User: What surface does this nanobody cover on its target, an Fe-S oxidoreductase from unclassified Thermoplasmatales?

Target, possibly a single domain: MNVKIIKSLKKIYISIPSFNCQNCHQCCGPIIWFEPEEILIKDYLIKKKINRIIWTKEEFKHNKMRCPYIINDKCIIYPVRPIVCRLQGNISDLKCKLSTNCKLMSQNELNFIREEFIKLIKQTNGINILYSTYKPEYESVP

Starting nanobody: QVQLVESGGGLVQPGRSLRLSCAASGYTFFLFDMAWYRQAPGKQRELVASITYNGSTNYADSVKGRFTISRDNGKNTVYLQMNSLKPEDTAVYYCNVEDLGYWGQGTQVTVSS

The two are predicted to dock like this:
């Protein structure tokens, strides 16, 4: 169950090339993640005694749309960051503006990771469950 | 729960153009195939156009040459440019995440003289 899901997710993460982030945090903004990622993130937050942070639209605006988990210019959930944060700088659509020497993932590598991740989402019955750093505008509609 | 938000619909005269947008607040589209569907009153929902995660497109025969689907993954937005609109294009248009089955609430397009 969770052990099997975590193993599968970690295999996906290992397949994504390491990227030498310059810690400018220009790409670190509001994020959403799925149930497989939440299993790993939830465990990490508990073990490290990190409070879950969910910001309102106003809180994001006051913080220039930066991710709330950036503390002292460091991502305090870096080891368990969602897949979207791992793909930054590794694909042509999400090139890092500060890096001039990125190796980009091939289309085949990206498609393999994409297919495995979608499969994992469906296995967790988490297709209708999303997690985020912000309160969705939809929830405020009567 | 994530909401896909369609915009750009409205009432227009035949022969005019509209551009629909579909975005999710903070939702990342770059891993997923996306599509536009439409449903006219009393009819089944039908595929209008689709675009794969890497940009390949497909169109219903009834809209080929008039409609263009595109995506901007940096903005998490999918567009439908609708040119040379006809009364038979009147429908509610829905954005859809093909891989996951998420649907937007729809935007009304009415083409009438």

Reply: It covers helices and neighboring loops, where the target's charged Arg114 lies among hydrophobic residues such as Phe34, Leu87, Leu110, Ile118 and Ile127. All structures and outcomes here come from computer prediction, with no laboratory measurement. Numbering is sequential along each chain, not by an antibody scheme.

User: Each candidate faces the incumbent, the best design so far. What about glycine in place of Asp99 and histidine in place of Leu100, in CDR3?

Reply: The calculation strongly disfavors this candidate. Asp99 forms a salt bridge with the target's Arg114 and touches its Ile118, while Leu100 rests against its Phe34. Glycine removes the charge and histidine is more polar, so both could hurt, but the new pose is too uncertain to read.

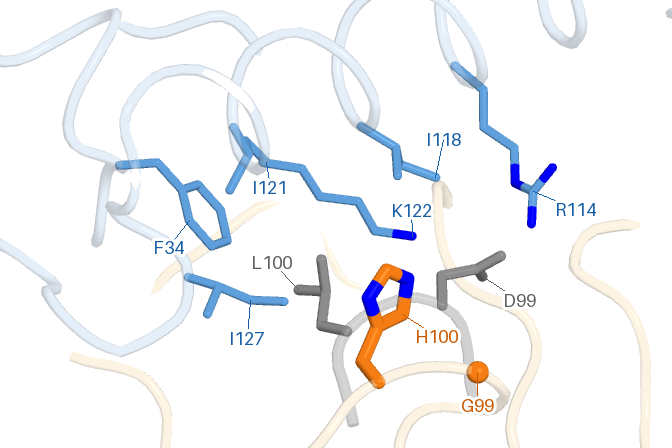
Gly99 and His100 overlaid on the earlier pose near the target's Phe34, Arg114 and Ile118, with old side chains gray, new ones orange and target residues blue. In every panel, a dashed line is a polar contact in that particular model; the text counts only contacts that most of the models share.

User: And serine in place of Asp33 in CDR1, with isoleucine in place of Tyr53 in CDR2?

Reply: This pair is disfavored. Asp33 also pairs with the target's Arg114, and Tyr53 lies along its Leu110, Asn111 and Arg114, hydrogen-bonding to Asn111. Serine lacks the charge and isoleucine the hydrogen-bonding group, though no reliable pose shows what they do instead.

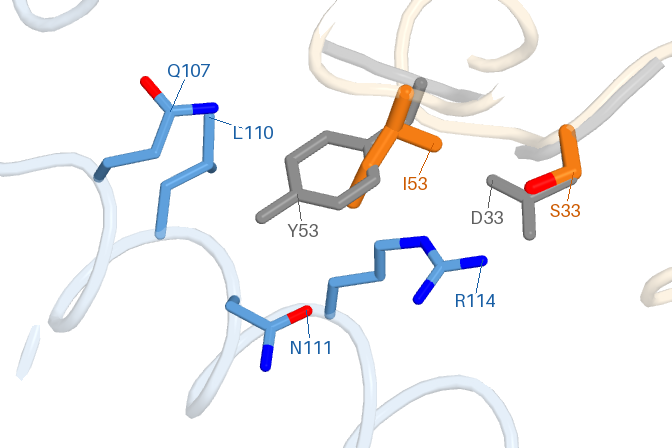
Ser33 and Ile53 overlaid on the earlier pose beside the target's Leu110, Asn111 and Arg114.

User: How about tryptophan in place of Phe30 and lysine in place of Tyr53?

Reply: The calculation disfavors it. Phe30 occupies a hydrophobic patch formed by the target's Val84, Leu87, Ile91 and Leu94. Tryptophan may crowd it, or lysine may be repelled by the target's Arg114; with the placement in doubt, both are guesses.

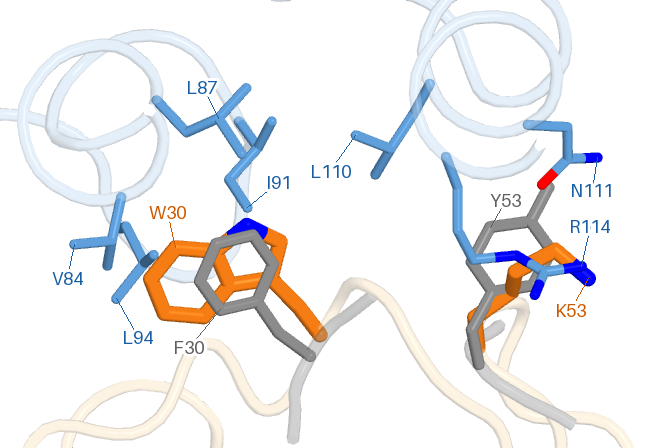
Trp30 and Lys53 with the target's Leu87, Ile91, Asn111 and Arg114.

User: Leucine in place of Tyr27, with tyrosine in place of Asp99?

Reply: That is heavily disfavored. Tyr27's ring against the target's Phe34 goes, as does the charge that pairs with its Arg114. No trustworthy pose emerges, but losing Asp99 is a suspect shared with the first candidate.

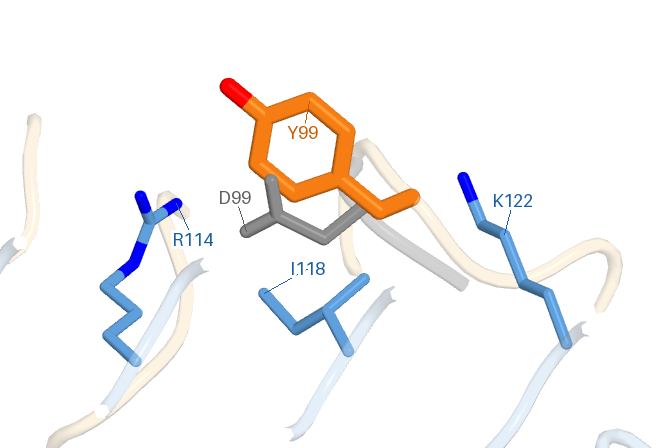
Tyr99 overlaid on the earlier pose near the target's Arg114, Ile118 and Lys122.

User: What of glutamate in place of Gly26 and isoleucine in place of Phe30?

Reply: The calculation is about neutral, so the incumbent stays. Glu26 meets the target's Pro30, which glycine only grazes. The binder's Ile30 keeps the target's Ile91 and Leu94 and adds Asp93, but misses Val84 and Leu87, while the binder's Asn54 leaves the target's Gln107. Gains and losses may cancel.

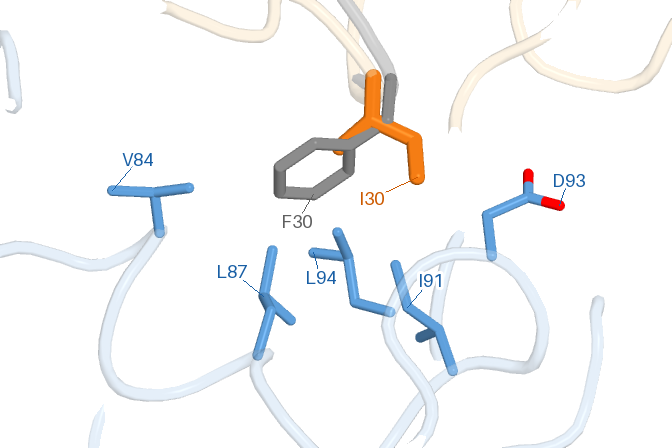
Ile30 among the target's Val84, Leu87, Ile91, Asp93 and Leu94.

User: Aspartate in place of Phe32, and tyrosine in place of Leu100?

Reply: These edits are strongly disfavored. Phe32 touches the target's Phe34 and Ile118, and Leu100 shares that Phe34. Putting a charge in such oily surroundings is probably costly, but without a dependable pose, tyrosine's part remains unknown.

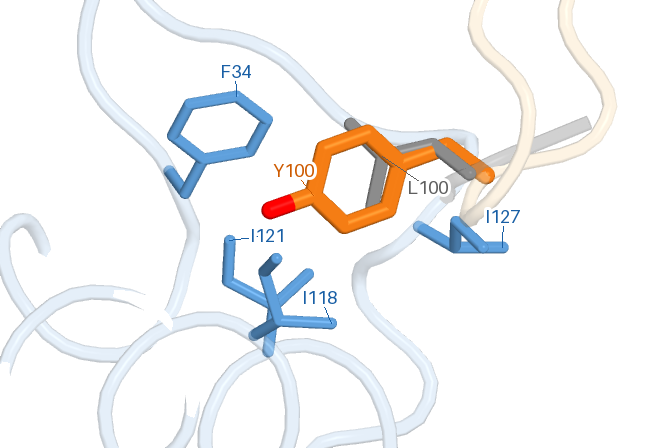
Tyr100 overlaid on the earlier pose near the target's Phe34, Ile118, Ile121 and Ile127.

User: Proline in place of Tyr27, with tryptophan in place of Tyr53?

Reply: The calculation favors this candidate, and both edits carry forward. Trp53 retains tyrosine's contacts, including the hydrogen bond to the target's Asn111, and extends to its Gln107, which the binder's Asn54 releases. Position 27 trades the target's Phe34 for Val84. A broader ring that can still donate a hydrogen bond may suit the helix, and proline may stiffen CDR1, but their effects cannot be separated.

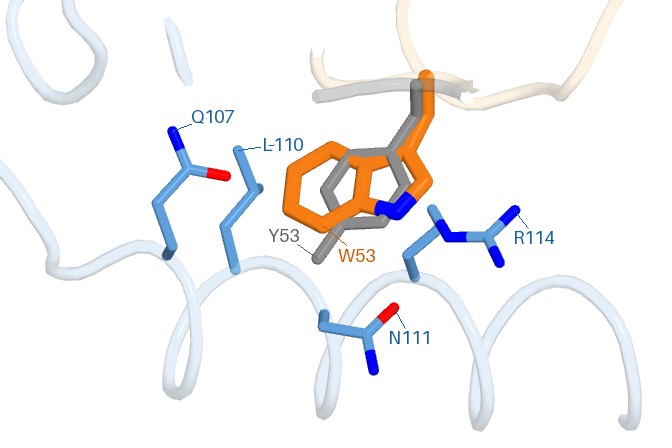
Trp53 beside the target's Gln107, Leu110, Asn111 and Arg114.

User: Asparagine in place of Trp53, and histidine in place of Tyr102?

Reply: Against the new incumbent, it is disfavored. Asparagine is probably too small to cover Trp53's stretch of helix. Tyr102 leans on the target's Ile127 and hydrogen-bonds to its backbone, which the shorter histidine might not reach. The predicted pose is too unsure to confirm either idea.

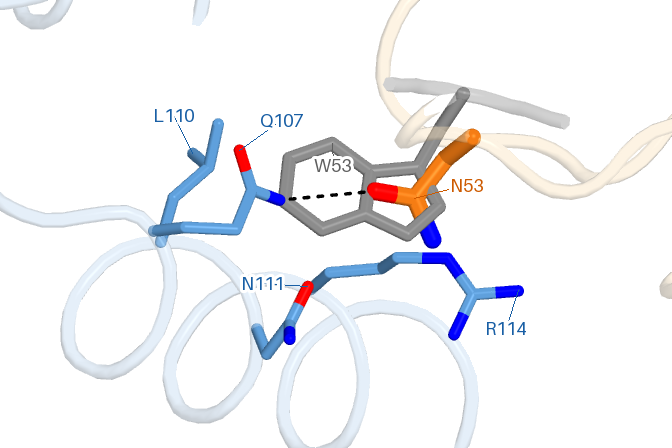
Asn53 with the target's Gln107, Leu110, Asn111 and Arg114.

User: Asparagine in place of Asp33, with valine in place of Tyr102?

Reply: This is favored and becomes the incumbent, with both edits kept. Asp33 by now only brushes the target's Arg114, as does Asn33, while Val102 gives up the hydrogen bond to Ile127 and finds no stable partner. The binder shifts: its Pro27 moves from the target's Val84 to Ile32 and Trp33, and its Val2 meets the target's Phe34, although the binder's Thr28 and Asn73 lose some packing. The new seating may explain the gain, since the edited side chains' own contacts do not.

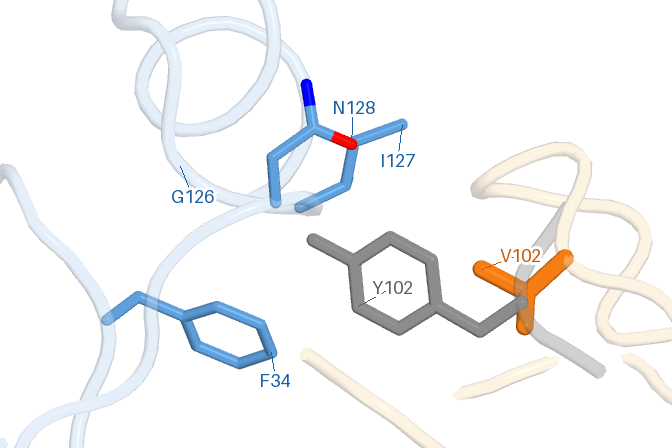
Val102 near the target's Phe34, Gly126, Ile127 and Asn128.

User: Serine in place of Thr28, and proline in place of Asp99?

Reply: The calculation disfavors them by a wide margin. Thr28 touches the target's Val84, and Asp99 now supplements its salt bridge with a backbone hydrogen bond to the target's Lys122. Proline has no charge and constrains the backbone, making it the likelier cause, though the resulting pose is unreliable.

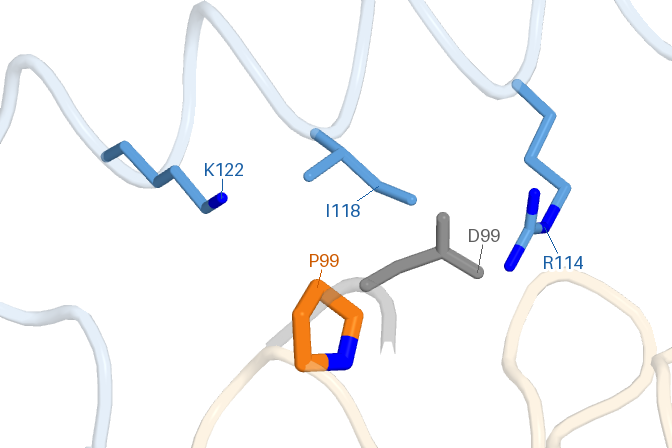
Pro99 near the target's Arg114, Ile118 and Lys122.

User: Tyrosine in place of Pro27, with valine in place of Leu31?

Reply: It is strongly disfavored. Pro27 nestles against the target's Ile32, Trp33, Phe34 and Leu130, while Leu31 lies against its Arg114 and hydrogen-bonds to it through the backbone. The original tyrosine may no longer fit the shifted binder, or valine's branching may disturb the loop; no clear pose settles it.

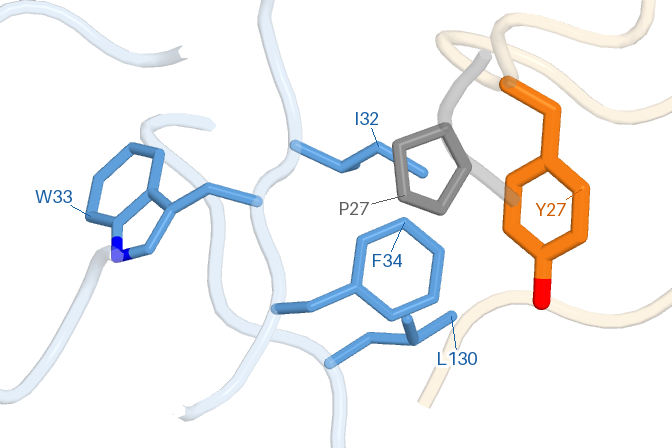
Tyr27 with the target's Ile32, Trp33, Phe34 and Leu130.

User: Aspartate in place of Pro27, and tyrosine in place of Leu31?

Reply: The calculation sharply disfavors this pair. Asp27 abandons proline's hydrophobic patch, merely skimming the target's Pro30 and Tyr134. Tyr31 reaches the target's Ile91, Asp93 and Leu110 and hydrogen-bonds to Asp93, but the backbone bond to Arg114 disappears. As the binder moves, its Phe30 swaps the target's Val84 and Ile91 for Arg114 and Phe117. The new contacts apparently fail to repay the old.

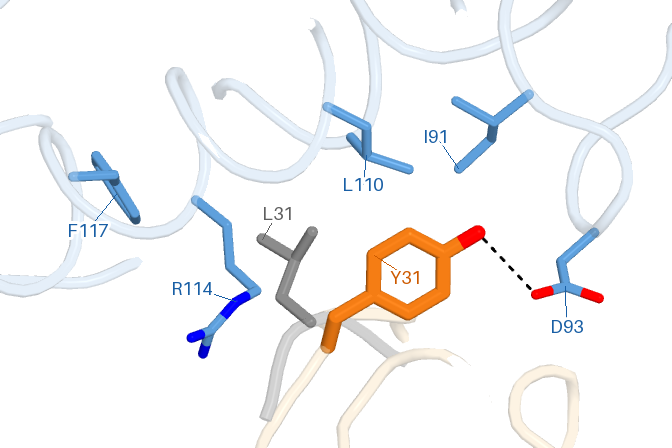
Tyr31 among the target's Ile91, Asp93, Leu110, Arg114 and Phe117.

User: Phenylalanine in place of Leu31, with lysine in place of Asn54?

Reply: This candidate is heavily disfavored. Phe31 preserves the backbone bond to the target's Arg114 and adds its Ile83, Leu87 and Phe117. Lys54 touches the target's Gln107 without the hydrogen bond Asn54 makes in the incumbent. The binder's Val2 and Pro27 also lose the target's Phe34 and Trp33, respectively. Those losses may matter, but the contacts do not readily explain so large a drop.

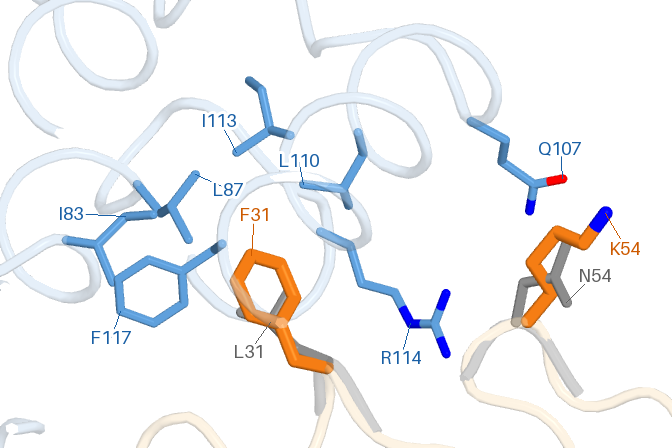
Phe31 and Lys54 with the target's Ile83, Leu87, Gln107, Arg114 and Phe117.

User: Leucine in place of Pro27, and leucine in place of Asn33?

Reply: The calculation strongly disfavors it and offers no firm pose. Asn33 has little target contact to lose, whereas Pro27 sits against the target's Ile32, Trp33, Phe34 and Leu130. Leucine is hydrophobic too, so proline's shape may be what counts, although Leu33 could also be responsible.

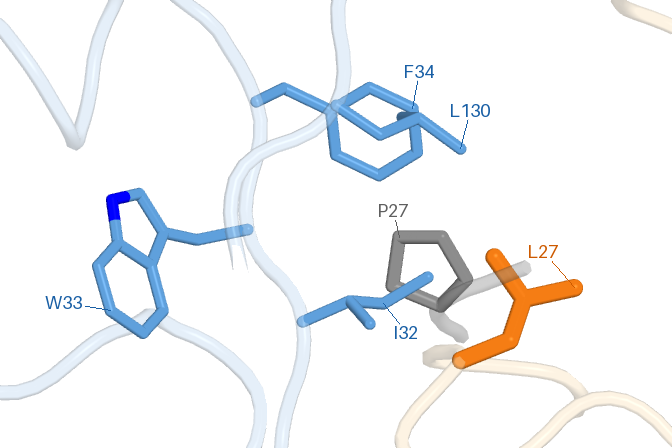
Leu27 with the target's Ile32, Trp33, Phe34 and Leu130.

User: Phenylalanine in place of Gly26, with phenylalanine in place of Leu100?

Reply: This is strongly favored, and both edits are kept. Where Gly26 hardly reaches the target's Leu130, Phe26 presses against its Phe34, Ile127 and Leu130. Leu100 by now touches only the target's Ile127; Phe100 adds Ile118, Ile121 and Lys122. The binder's Leu31 and Val97 gain contacts, while its Val2 and Phe30 lose the target's Phe34 and Val84, respectively. Together, the rings probably bury hydrophobic surface that smaller residues leave open.

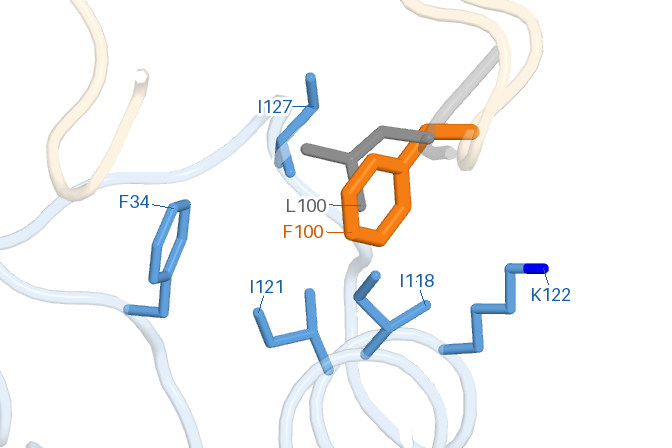
Phe100 among the target's Phe34, Ile118, Ile121, Lys122 and Ile127.

User: Which design is best overall?

Reply: That last candidate, which the calculation strongly favors over the start and models with a confident interface. It carries the edits giving Phe26, Pro27, Asn33, Trp53, Phe100 and Val102.

Final nanobody: QVQLVESGGGLVQPGRSLRLSCAASFPTFFLFNMAWYRQAPGKQRELVASITWNGSTNYADSVKGRFTISRDNGKNTVYLQMNSLKPEDTAVYYCNVEDFGVWGQGTQVTVSS

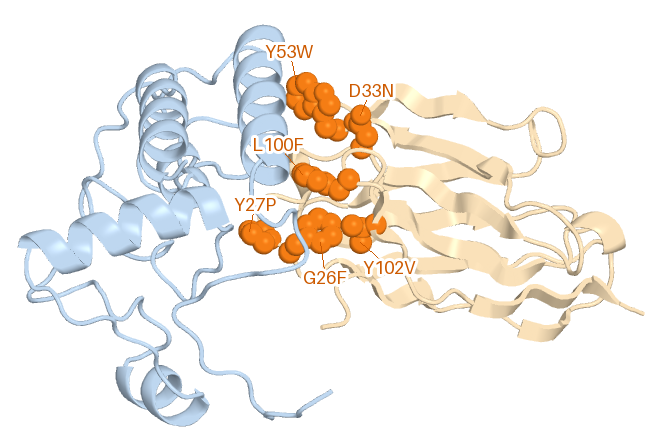
The whole final complex, with the target pale blue, the binder pale orange and side chains that differ from the start as orange spheres.

User: What does this target want from a binder?

Reply: The predictions favor broad hydrophobic coverage around a few polar anchors. Rings at binder positions 26, 32 and 100 cover the target's Phe34, Ile118 and Ile127 region, with compact Pro27 beside the target's Trp33. The binder's Phe30 covers the target's Leu87, Ile91 and Leu94, where isoleucine may also serve. Position 53 suits a large hydrogen-bonding aromatic facing the target's Asn111. The target's Arg114 is met by the binder's acidic Asp99 and the backbone of Leu31, whereas a charge at binder position 33 and tyrosine at 102 appear dispensable.

The predictions argue against removing Asp99, replacing Leu31 or the established Pro27, dropping the ring at 53, or putting aspartate at 27 or 32. Because every edit comes paired with another, these preferences remain inferences, and actual binding is unknown.